Prefoldin subunit 4 from core chlorophytes poses a mixed chemical problem. At this site, greasy helical side chains sit beside a largely polar C-terminal tail, so a binder has to cover hydrophobic surface while replacing the hydrogen bonds that the tail would otherwise make with water.

The target sequence: MSGSIQKGNGGPDVAFEDQENINSFNKLFTRSSEIEAEIKVKKTLVDDLEDASNELMLADEEEVRYVVGECFYHAAPDEAEENIQKAADEAKENLTSLEAELESTKAQMADLKKVLYGKFGNSINLD

The starting antibody Fv: VH: QVQLVQSGAEVKKPGASVKVSCKAFGYTFTDLDIHWVRQAPGQGLEWVGWINPKNGNTNYAQKFQGRVTMTRDTSISTAYMELSRLRSDDTAVYYCARLASEGNALDIWGQGTMVTVSS VL: DIQMTQSPSSVSASVGDRVTIACRASESNSSKANWYQQRPGKAPQLLIYAASNLQSGVPSRFSGSGSGTDFTLTINSLQPEDFATYYCQQHHLITSTFGGGTKLEIK

In silico complex, binder last:
Amino acid sequence: MSGSIQKGNGGPDVAFEDQENINSFNKLFTRSSEIEAEIKVKKTLVDDLEDASNELMLADEEEVRYVVGECFYHAAPDEAEENIQKAADEAKENLTSLEAELESTKAQMADLKKVLYGKFGNSINLD
Amino acid sequence: QVQLVQSGAEVKKPGASVKVSCKAFGYTFTDLDIHWVRQAPGQGLEWVGWINPKNGNTNYAQKFQGRVTMTRDTSISTAYMELSRLRSDDTAVYYCARLASEGNALDIWGQGTMVTVSS
Amino acid sequence: DIQMTQSPSSVSASVGDRVTIACRASESNSSKANWYQQRPGKAPQLLIYAASNLQSGVPSRFSGSGSGTDFTLTINSLQPEDFATYYCQQHHLITSTFGGGTKLEIK
């Protein structure tokens, strides 16, 4: 095919190593999106628990009803405050863990971006 | 003026091959990938693949693996798409299009090349 | 590979109407959708790139939005020349995918 002059392929365009790196980037992107969604949920939960705590401080009833997530609870004001604080502490701990995982995930994605852009240039979209 | 100009219409029999050309004007040919997209009569757009004109690297849609070859000649700023073992359902207009560096969008399209495959 | 699901497949509207066309990617990813107009017998033309950016020369009545999996094209104050088929597209990683198209008919 002397009329073509150039090979259509300079070697394997998407070698097995390249496919593995692309797959890893995809998995990390999916995981980062999941983590961001979970962080948003946990931040909302922390805010809601803070609101519930503030409302409890203004209550003067013998028993109060309060909501944690999708669950309703009935307790004396002291017990309700303790339950709200426990839930808040757990949510904050989970949030810290999620934020650490997100940072690690994004760092791994950044490293893969360098490799993939080096190999594919403008042909690959990693936004 | 930036444009892509394609070769003329082709009529082929089943089992034959067709090679469509796409000549670039008004920009540095090697800077941007050329994509090939086809459209069967009355149907939507179907991506075939791309070629990087700088190095000749290609990627093809799985449907066309083993039947399509994309090449280029940088001395004449021309990309080619060759489709082999033609079937009647390969009858389509074949477009070349340039991938813009921003947005990863196809910003300039050729006029299209009608390929008809019939007995 | 990403699949792009476009809806509706066709729509009829009057001049002056506002039309919204939807496109959904099969997976959430970092990529954004692009939008093309194809008039009968013509090559497609880029309208919107990276979800919301208007291509040079495209009238301002066209706009795009969206992220993740959900993208929309909006035509404000529909004009007779907007009678065409519209396609969304995404180039994700090393592959491109088009939506099935939306044919816009003017009543």
């Amino acid at each position: 095919m002397s009329g073509s002059i150039q090979k259509g392929n300079g070697g394997p365009d998407v070698a097995f190593e390249d496919q593995e790196n692309i797959n890893s980037f995809n998995k990390l992107f999916t995981r980062s999106s999941e983590i961001e969604a979970e962080i948003k949920v946990k931040k909302t939960l922390v805010d809601d628990l803070e609101d519930a705590s503030n409302e409890l401080m203004l209550a003067d009833e013998e028993e109060v009803r309060y909501v944690v997530g999708e669950c309703f609870y009935h307790a004396a004001p002291d017990e309700a405050e303790e339950n709200i604080q426990k839930a808040a502490d757990e949510a904050k701990e989970n949030l810290t863990s999620l934020e650490a995982e997100l940072e690690s995930t994004k760092a791994q994605m950044a490293d893969l971006k360098k490799v993939l852009y080096g190999k594919f240039g403008n042909s690959i979209n990693l936004d | 003026q930036v444009q892509l100009v394609q070769s003329g219409a082709e009529v082929k029999k089943p089992g034959a091959s067709v090679k469509v050309s796409c000549k670039a004007f008004g920009y540095t040919f090697t800077d941007l990938d050329i994509h090939w997209v086809r459209q069967a009569p009355g149907q939507g757009l179907e991506w075939v693949g791309w070629i990087n004109p700088k190095n000749g690297n290609t990627n093809y849609a799985q449907k066309f693996q083993g039947r399509v070859t994309m090449t280029r000649d940088t001395s004449i700023s021309t990309a080619y798409m060759e489709l082999s073992r033609l079937r009647s359902d390969d009858t389509a207009v074949y477009y070349c299009a340039r991938l813009a560096s921003e947005g990863n969008a196809l910003d300039i399209w050729g006029q299209g090349t009608m390929v008809t495959v019939s007995s | 590979d990403i699949q792009m699901t476009q809806s509706p497949s066709s729509v009829s509207a009057s001049v002056g109407d506002r039309v919204t066309i939807a496109c959904r990617a099969s997976e959430s990813n970092s990529s954004k959708a692009n939008w093309y107009q194809q008039r009968p017998g013509k090559a497609p033309q880029l309208l919107i790139y990276a979800a919301s950016n208007l291509q040079s020369g495209v009238p301002s009545r066209f706009s795009g939005s969206g992220s993740g999996t959900d993208f929309t094209l909006t035509i404000n104050s529909l004009q007779p020349e907007d009678f065409a088929t519209y396609y969304c597209q995404q180039h994700h990683l090393i592959t491109s995918t088009f939506g099935g198209g939306t044919k816009l008919e003017i009543k």

Binder residues carry H: or L: for the heavy or light chain, target residues have no prefix, and numbering runs sequentially along each chain. All structures and binding effects here come from computation rather than measurement. Each round mutates the parent sequence, the best design so far.

## Round 1: L:N53T

L:N53, in CDR-L2, has no lasting contact with the target. With L:N53T, predicted association seems to hold, and the parent sequence stays. Threonine is also out of reach, which probably explains the indifference, although L:I94 loses contact with V14.

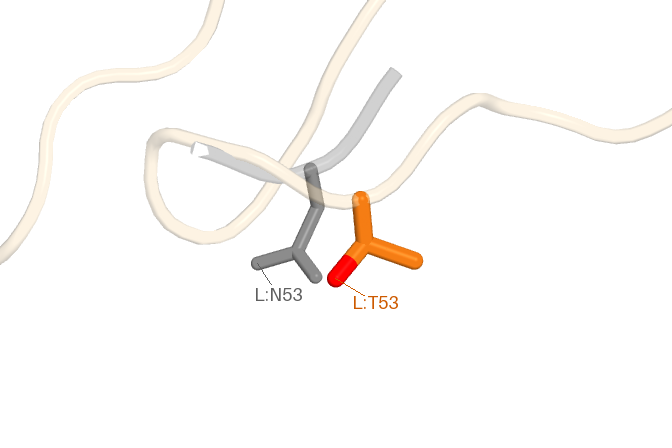
L:N53T is shown with the old side chain gray and the new one orange, while target residues, otherwise blue, are too distant to appear. The close-ups each come from a single predicted structure, whose polar contacts are dashed; the text follows the consensus of the predictions, so the two can differ.

## Round 2: L:I94K

L:I94, in CDR-L3, nestles against V14, I22, F120 and I124. The L:I94K variant is predicted to engage the target less strongly than the parent sequence and is dropped. It cannot be placed reliably, plausibly because this hydrophobic cluster offers nothing to offset a buried charge.

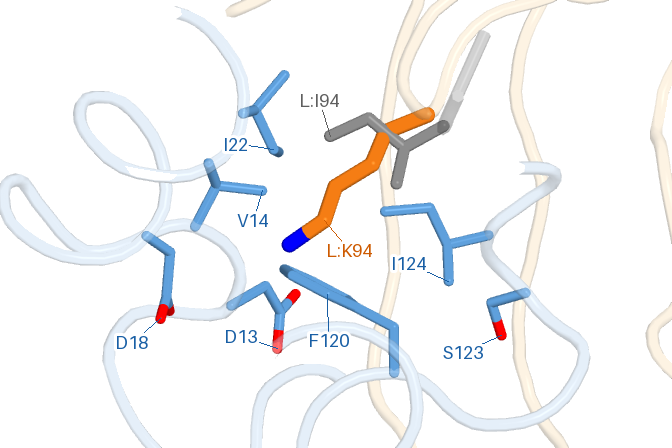
L:I94K is overlaid on the parent's pose, near V14, I22, F120 and I124.

## Round 3: H:N104R and L:I94L

H:N104, in CDR-H3, rests against N125, while L:I94 occupies the hydrophobic cluster. H:N104R and L:I94L modify the binder together, and its predicted affinity rises, making this the parent sequence.

In a shifted pose, arginine touches N122 and N125 and hydrogen-bonds to the backbone of N122 and I124, while H:S101 gains a bond to N122. Leucine keeps the cluster contacts except V14. Arginine's reach along the tail may help, but neither mutation is tested alone.

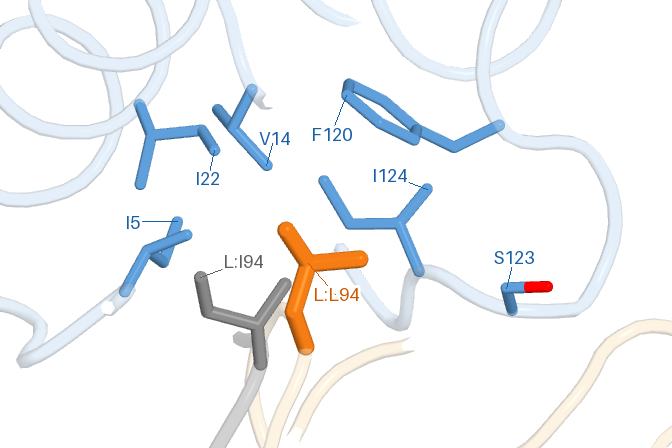
L:I94L appears with V14, I22, F120 and I124.

## Round 4: H:T58Y

H:T58, in CDR-H2, initially made a backbone hydrogen bond to D13 but now has no regular partner. With H:T58Y, modelled association appears unchanged, so threonine stays. Tyrosine lies against K7 and G8 and bonds to the G8 backbone, while L:L94 loses I22. Holding a probably flexible, glycine-rich stretch may be worth little.

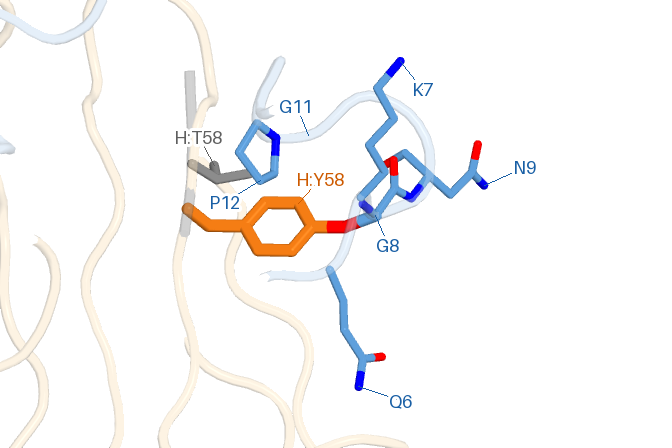
H:T58Y is shown beside Q6, K7, G8 and N9.

## Round 5: H:S101D and L:N29F

H:S101, in CDR-H3, hydrogen-bonds to N122, and L:N29, in CDR-L1, touches the target's F29. The variant with H:S101D and L:N29F is expected to bind about as strongly as the parent sequence, which is retained. The pose moves, but both replacements keep the same partners, suggesting an exchange of comparable contacts.

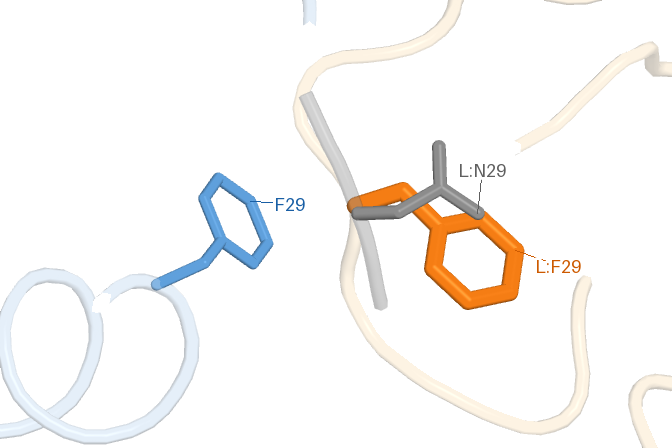
L:N29F appears next to the target's F29.

## Round 6: H:T58K and L:S30N

H:T58 is still unengaged, while L:S30, in CDR-L1, sits against F29 and D127. H:T58K and L:S30N go in together, and computed affinity rises. Both are carried forward.

The pose adjusts, and lysine forms a salt bridge with D13. Asparagine keeps serine's contacts and adds hydrogen bonds to the D127 backbone, including one from its own backbone. Charge pairing, a better-held tail or both could be responsible.

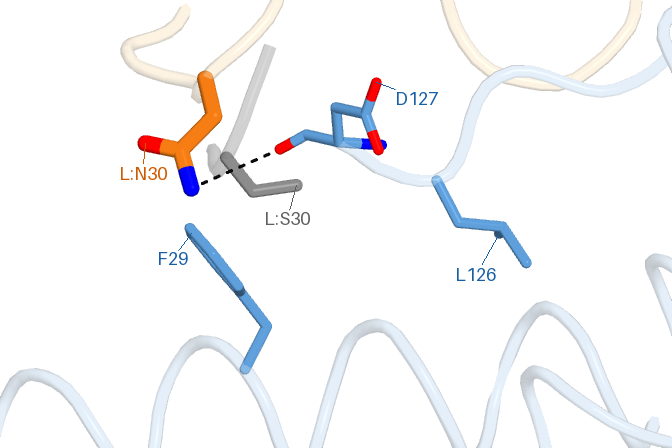
L:S30N is drawn with F29, L126 and D127.

## Round 7: L:L93V and L:L94I

In CDR-L3, L:L93 touches I22 and pairs backbones with N125, while L:L94 contacts the whole hydrophobic cluster. With L:L93V and L:L94I, predicted association deteriorates sharply, and both are discarded.

Those contacts survive, and valine adds L126. However, the pose shifts, costing H:R104 its packing against N122 and L:N30 its backbone pairing with D127. Adjacent beta-branched residues may seat the loop differently, though the contacts hardly explain so large a loss.

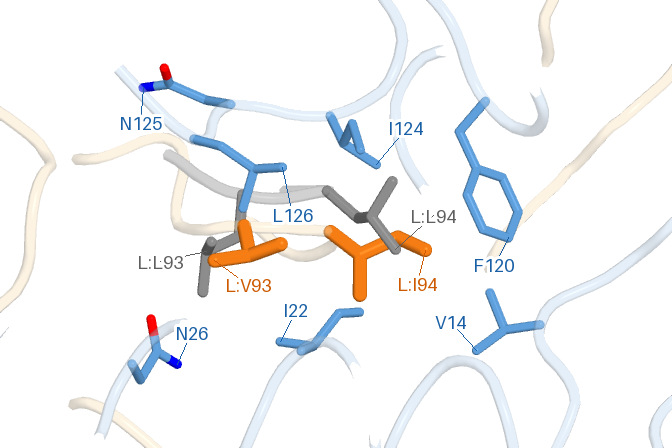
L:L93V and L:L94I are shown among I22, F120, I124, N125 and L126.

## Round 8: H:L32H and H:D33N

In CDR-H1, H:L32 has no stable target contact, but H:D33 touches and hydrogen-bonds to S123. The variant with H:L32H and H:D33N is predicted to bind far less strongly, so the parent sequence stands. No dependable pose emerges. Neutral asparagine may accept the hydrogen bond less well, or histidine may disturb the loop.

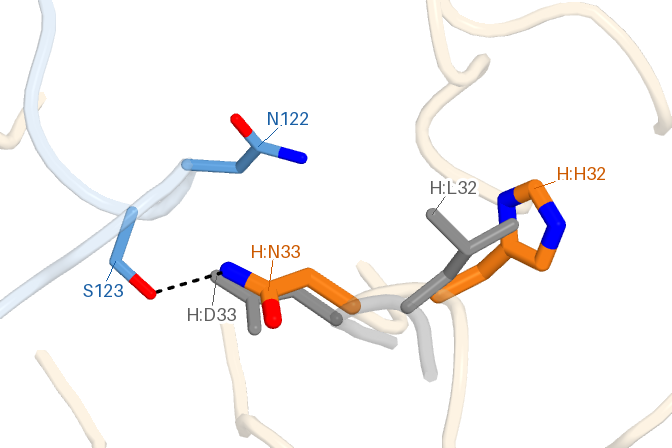
H:L32H and H:D33N appear with N122 and S123.

## Round 9: H:D33Q and H:N52Y

H:D33 bonds to S123, which H:N52 in CDR-H2 only grazes. H:D33Q and H:N52Y alter both, and expected affinity falls steeply. Neither is kept. The variant's placement is uncertain, but lost charge or crowding around S123 by larger side chains could be the cause.

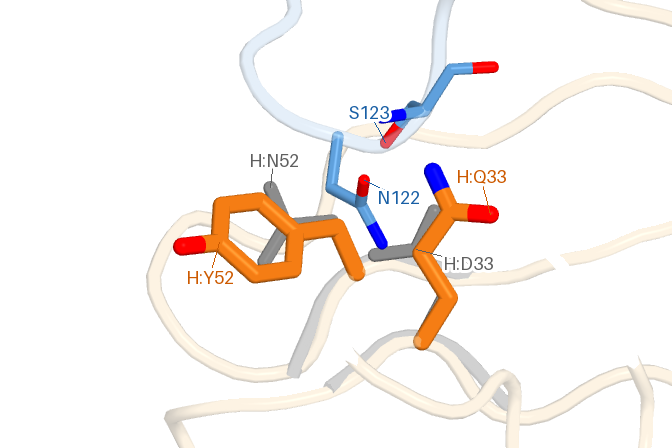
H:D33Q and H:N52Y are superimposed on the parent's pose beside N122 and S123.

## Round 10: L:N29L

L:N29 no longer contacts the target consistently. With L:N29L, modelled association seems to improve, giving a new parent sequence.

Leucine merely brushes F29, but the pose changes. H:R104 gains a salt bridge with D127, L:S28 bonds to S33, and L:K32 meets N125. In exchange, H:R104 stops packing against N122, and L:N30 gives up packing and backbone pairing with D127. The benefit looks indirect, perhaps a resettling of CDR-L1.

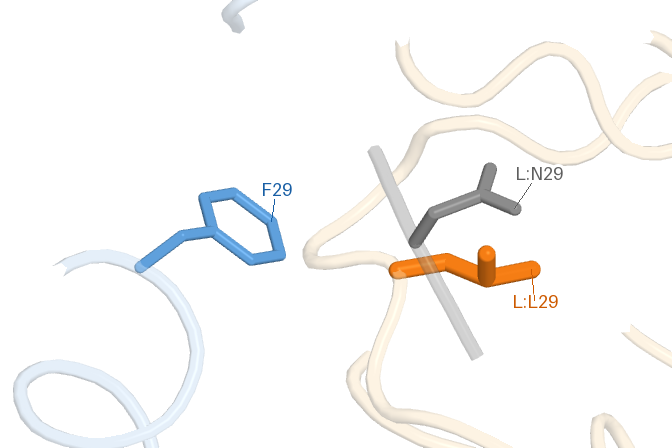
L:N29L is shown beside the target's F29.

## Round 11: H:D33L and L:L94Q

H:D33 holds S123, and L:L94 lies against I22, F120 and I124. The variant with H:D33L and L:L94Q is computed to engage far more weakly than the parent sequence and is set aside. It has no trustworthy pose. Either mismatch could matter: leucine's side chain cannot hydrogen-bond to serine, and glutamine brings a polar amide into greasy surroundings.

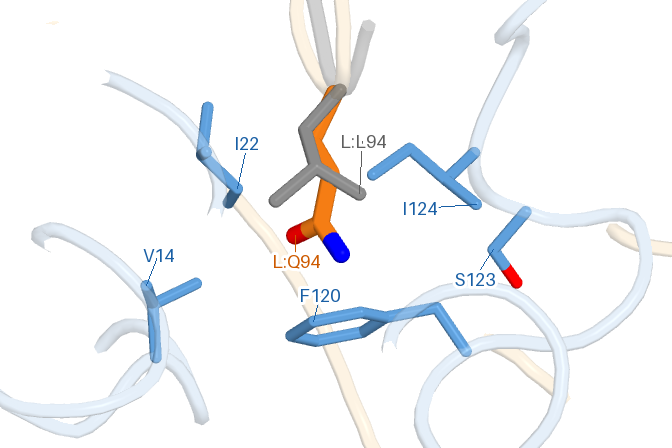
L:L94Q is laid over the parent's pose, near I22, F120 and I124.

## Round 12: L:S28I and L:K32E

In CDR-L1, L:S28 bonds to S33, while L:K32 lies along F29, N125 and D127, bonding to the backbones of the latter two. After L:S28I and L:K32E, predicted affinity falls heavily, and the parent sequence remains.

Isoleucine only skims F29, and glutamate disengages. L:H92 loses N26 and F29, and L:H91 trades packing against N125 for a bond to the S123 backbone. Repulsion between glutamate and D127 is plausible, though losing serine's hydroxyl may contribute.

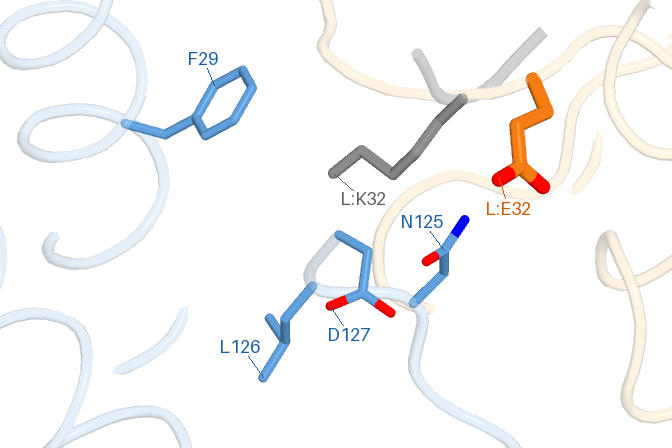
L:K32E is drawn with F29, N125, L126 and D127.

## Round 13: H:S101N

H:S101 now makes only glancing contact with N122. With H:S101N, computed association seems to hold, and serine stays. Asparagine hydrogen-bonds to N122, and H:R104 packs there again. As with aspartate earlier, this bond may do little more than replace one to water.

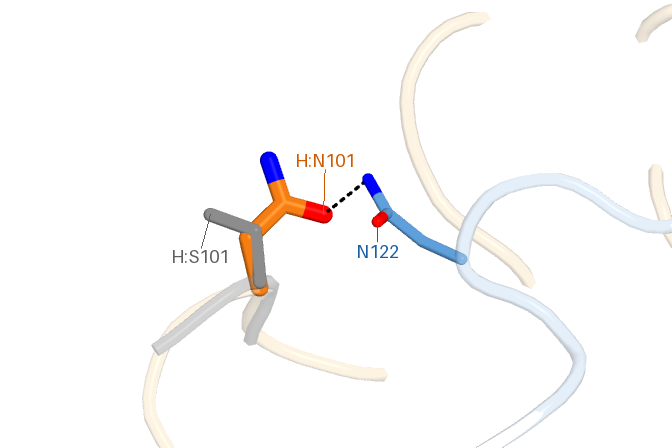
H:S101N appears beside N122.

## Round 14: L:L29F and L:N30S

L:L29 brushes the target's F29, and L:N30 rests against it. The variant with L:L29F and L:N30S is predicted to bind far less strongly than the parent sequence and is not kept.

Phenylalanine packs against F29 and serine bonds to the D127 backbone, but the contacts gained in round 10 disappear, including the H:R104 salt bridge. These same residues were tolerated in round 5, so the cost probably lies in undoing the newer arrangement.

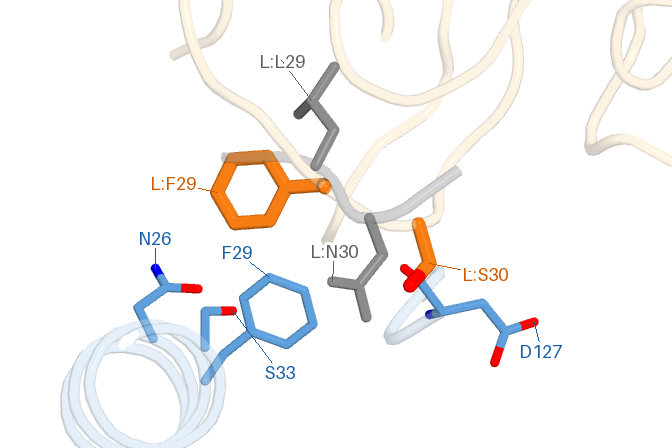
L:L29F and L:N30S are shown with N26, F29, S33 and D127.

## Round 15: H:N55T and L:S28H

H:N55, in CDR-H2, has no persistent partner, while L:S28 bonds to S33. H:N55T and L:S28H modify the binder, and its expected affinity holds steady, leaving the parent sequence in place. Threonine grazes G11, and histidine leans on F29 and S33, perhaps compensating for the lost hydrogen bond.

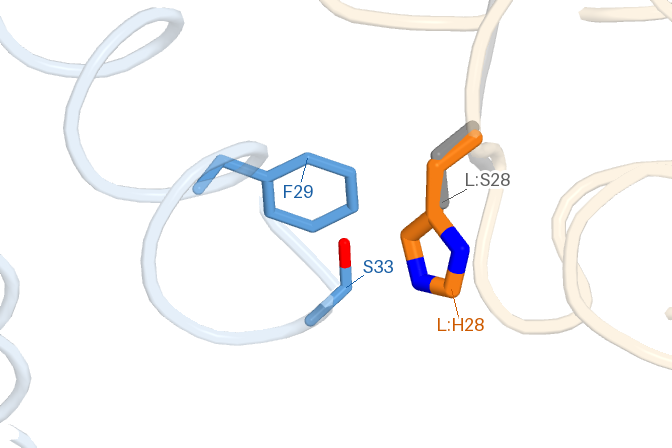
L:S28H appears with F29 and S33.

## What this target wants

The best design comes from round 10 and carries H:T58K, H:N104R, L:N29L, L:S30N and L:I94L. Its predicted binding is far better than the start's, with moderate confidence in the modelled interface.

Its sequence: VH: QVQLVQSGAEVKKPGASVKVSCKAFGYTFTDLDIHWVRQAPGQGLEWVGWINPKNGNKNYAQKFQGRVTMTRDTSISTAYMELSRLRSDDTAVYYCARLASEGRALDIWGQGTMVTVSS VL: DIQMTQSPSSVSASVGDRVTIACRASESLNSKANWYQQRPGKAPQLLIYAASNLQSGVPSRFSGSGSGTDFTLTINSLQPEDFATYYCQQHHLLTSTFGGGTKLEIK

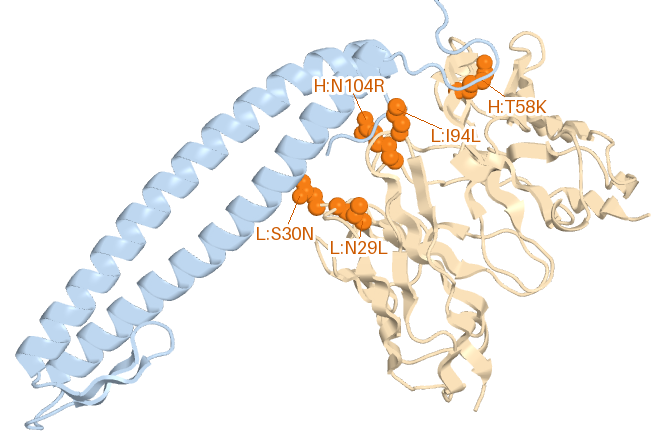
The final complex shows the target in pale blue and the binder in pale orange, with side chains changed from the start as orange spheres.

The predictions favor a polar grip on the tail: aspartate at H:33 for S123, long positive side chains at H:104 and L:32 for the backbone and acidic D127, and backbone bonds from L:H91 and L:L93 to N125. Beside it, they favor leucines at L:93 and L:94, together covering I22, F25, F120 and I124. Leucine at L:29 appears to help indirectly, while lysine at H:58, near D13, and asparagine at L:30, against F29, are supported only as a pair.

The predictions discourage charged or polar residues at L:94, beta-branching at both L:93 and L:94, replacing H:D33, and an acid at L:32, although most of this evidence comes from paired mutations. Extra contacts at the rim often bring no predicted gain, so judge each mutation by what happens across the whole interface.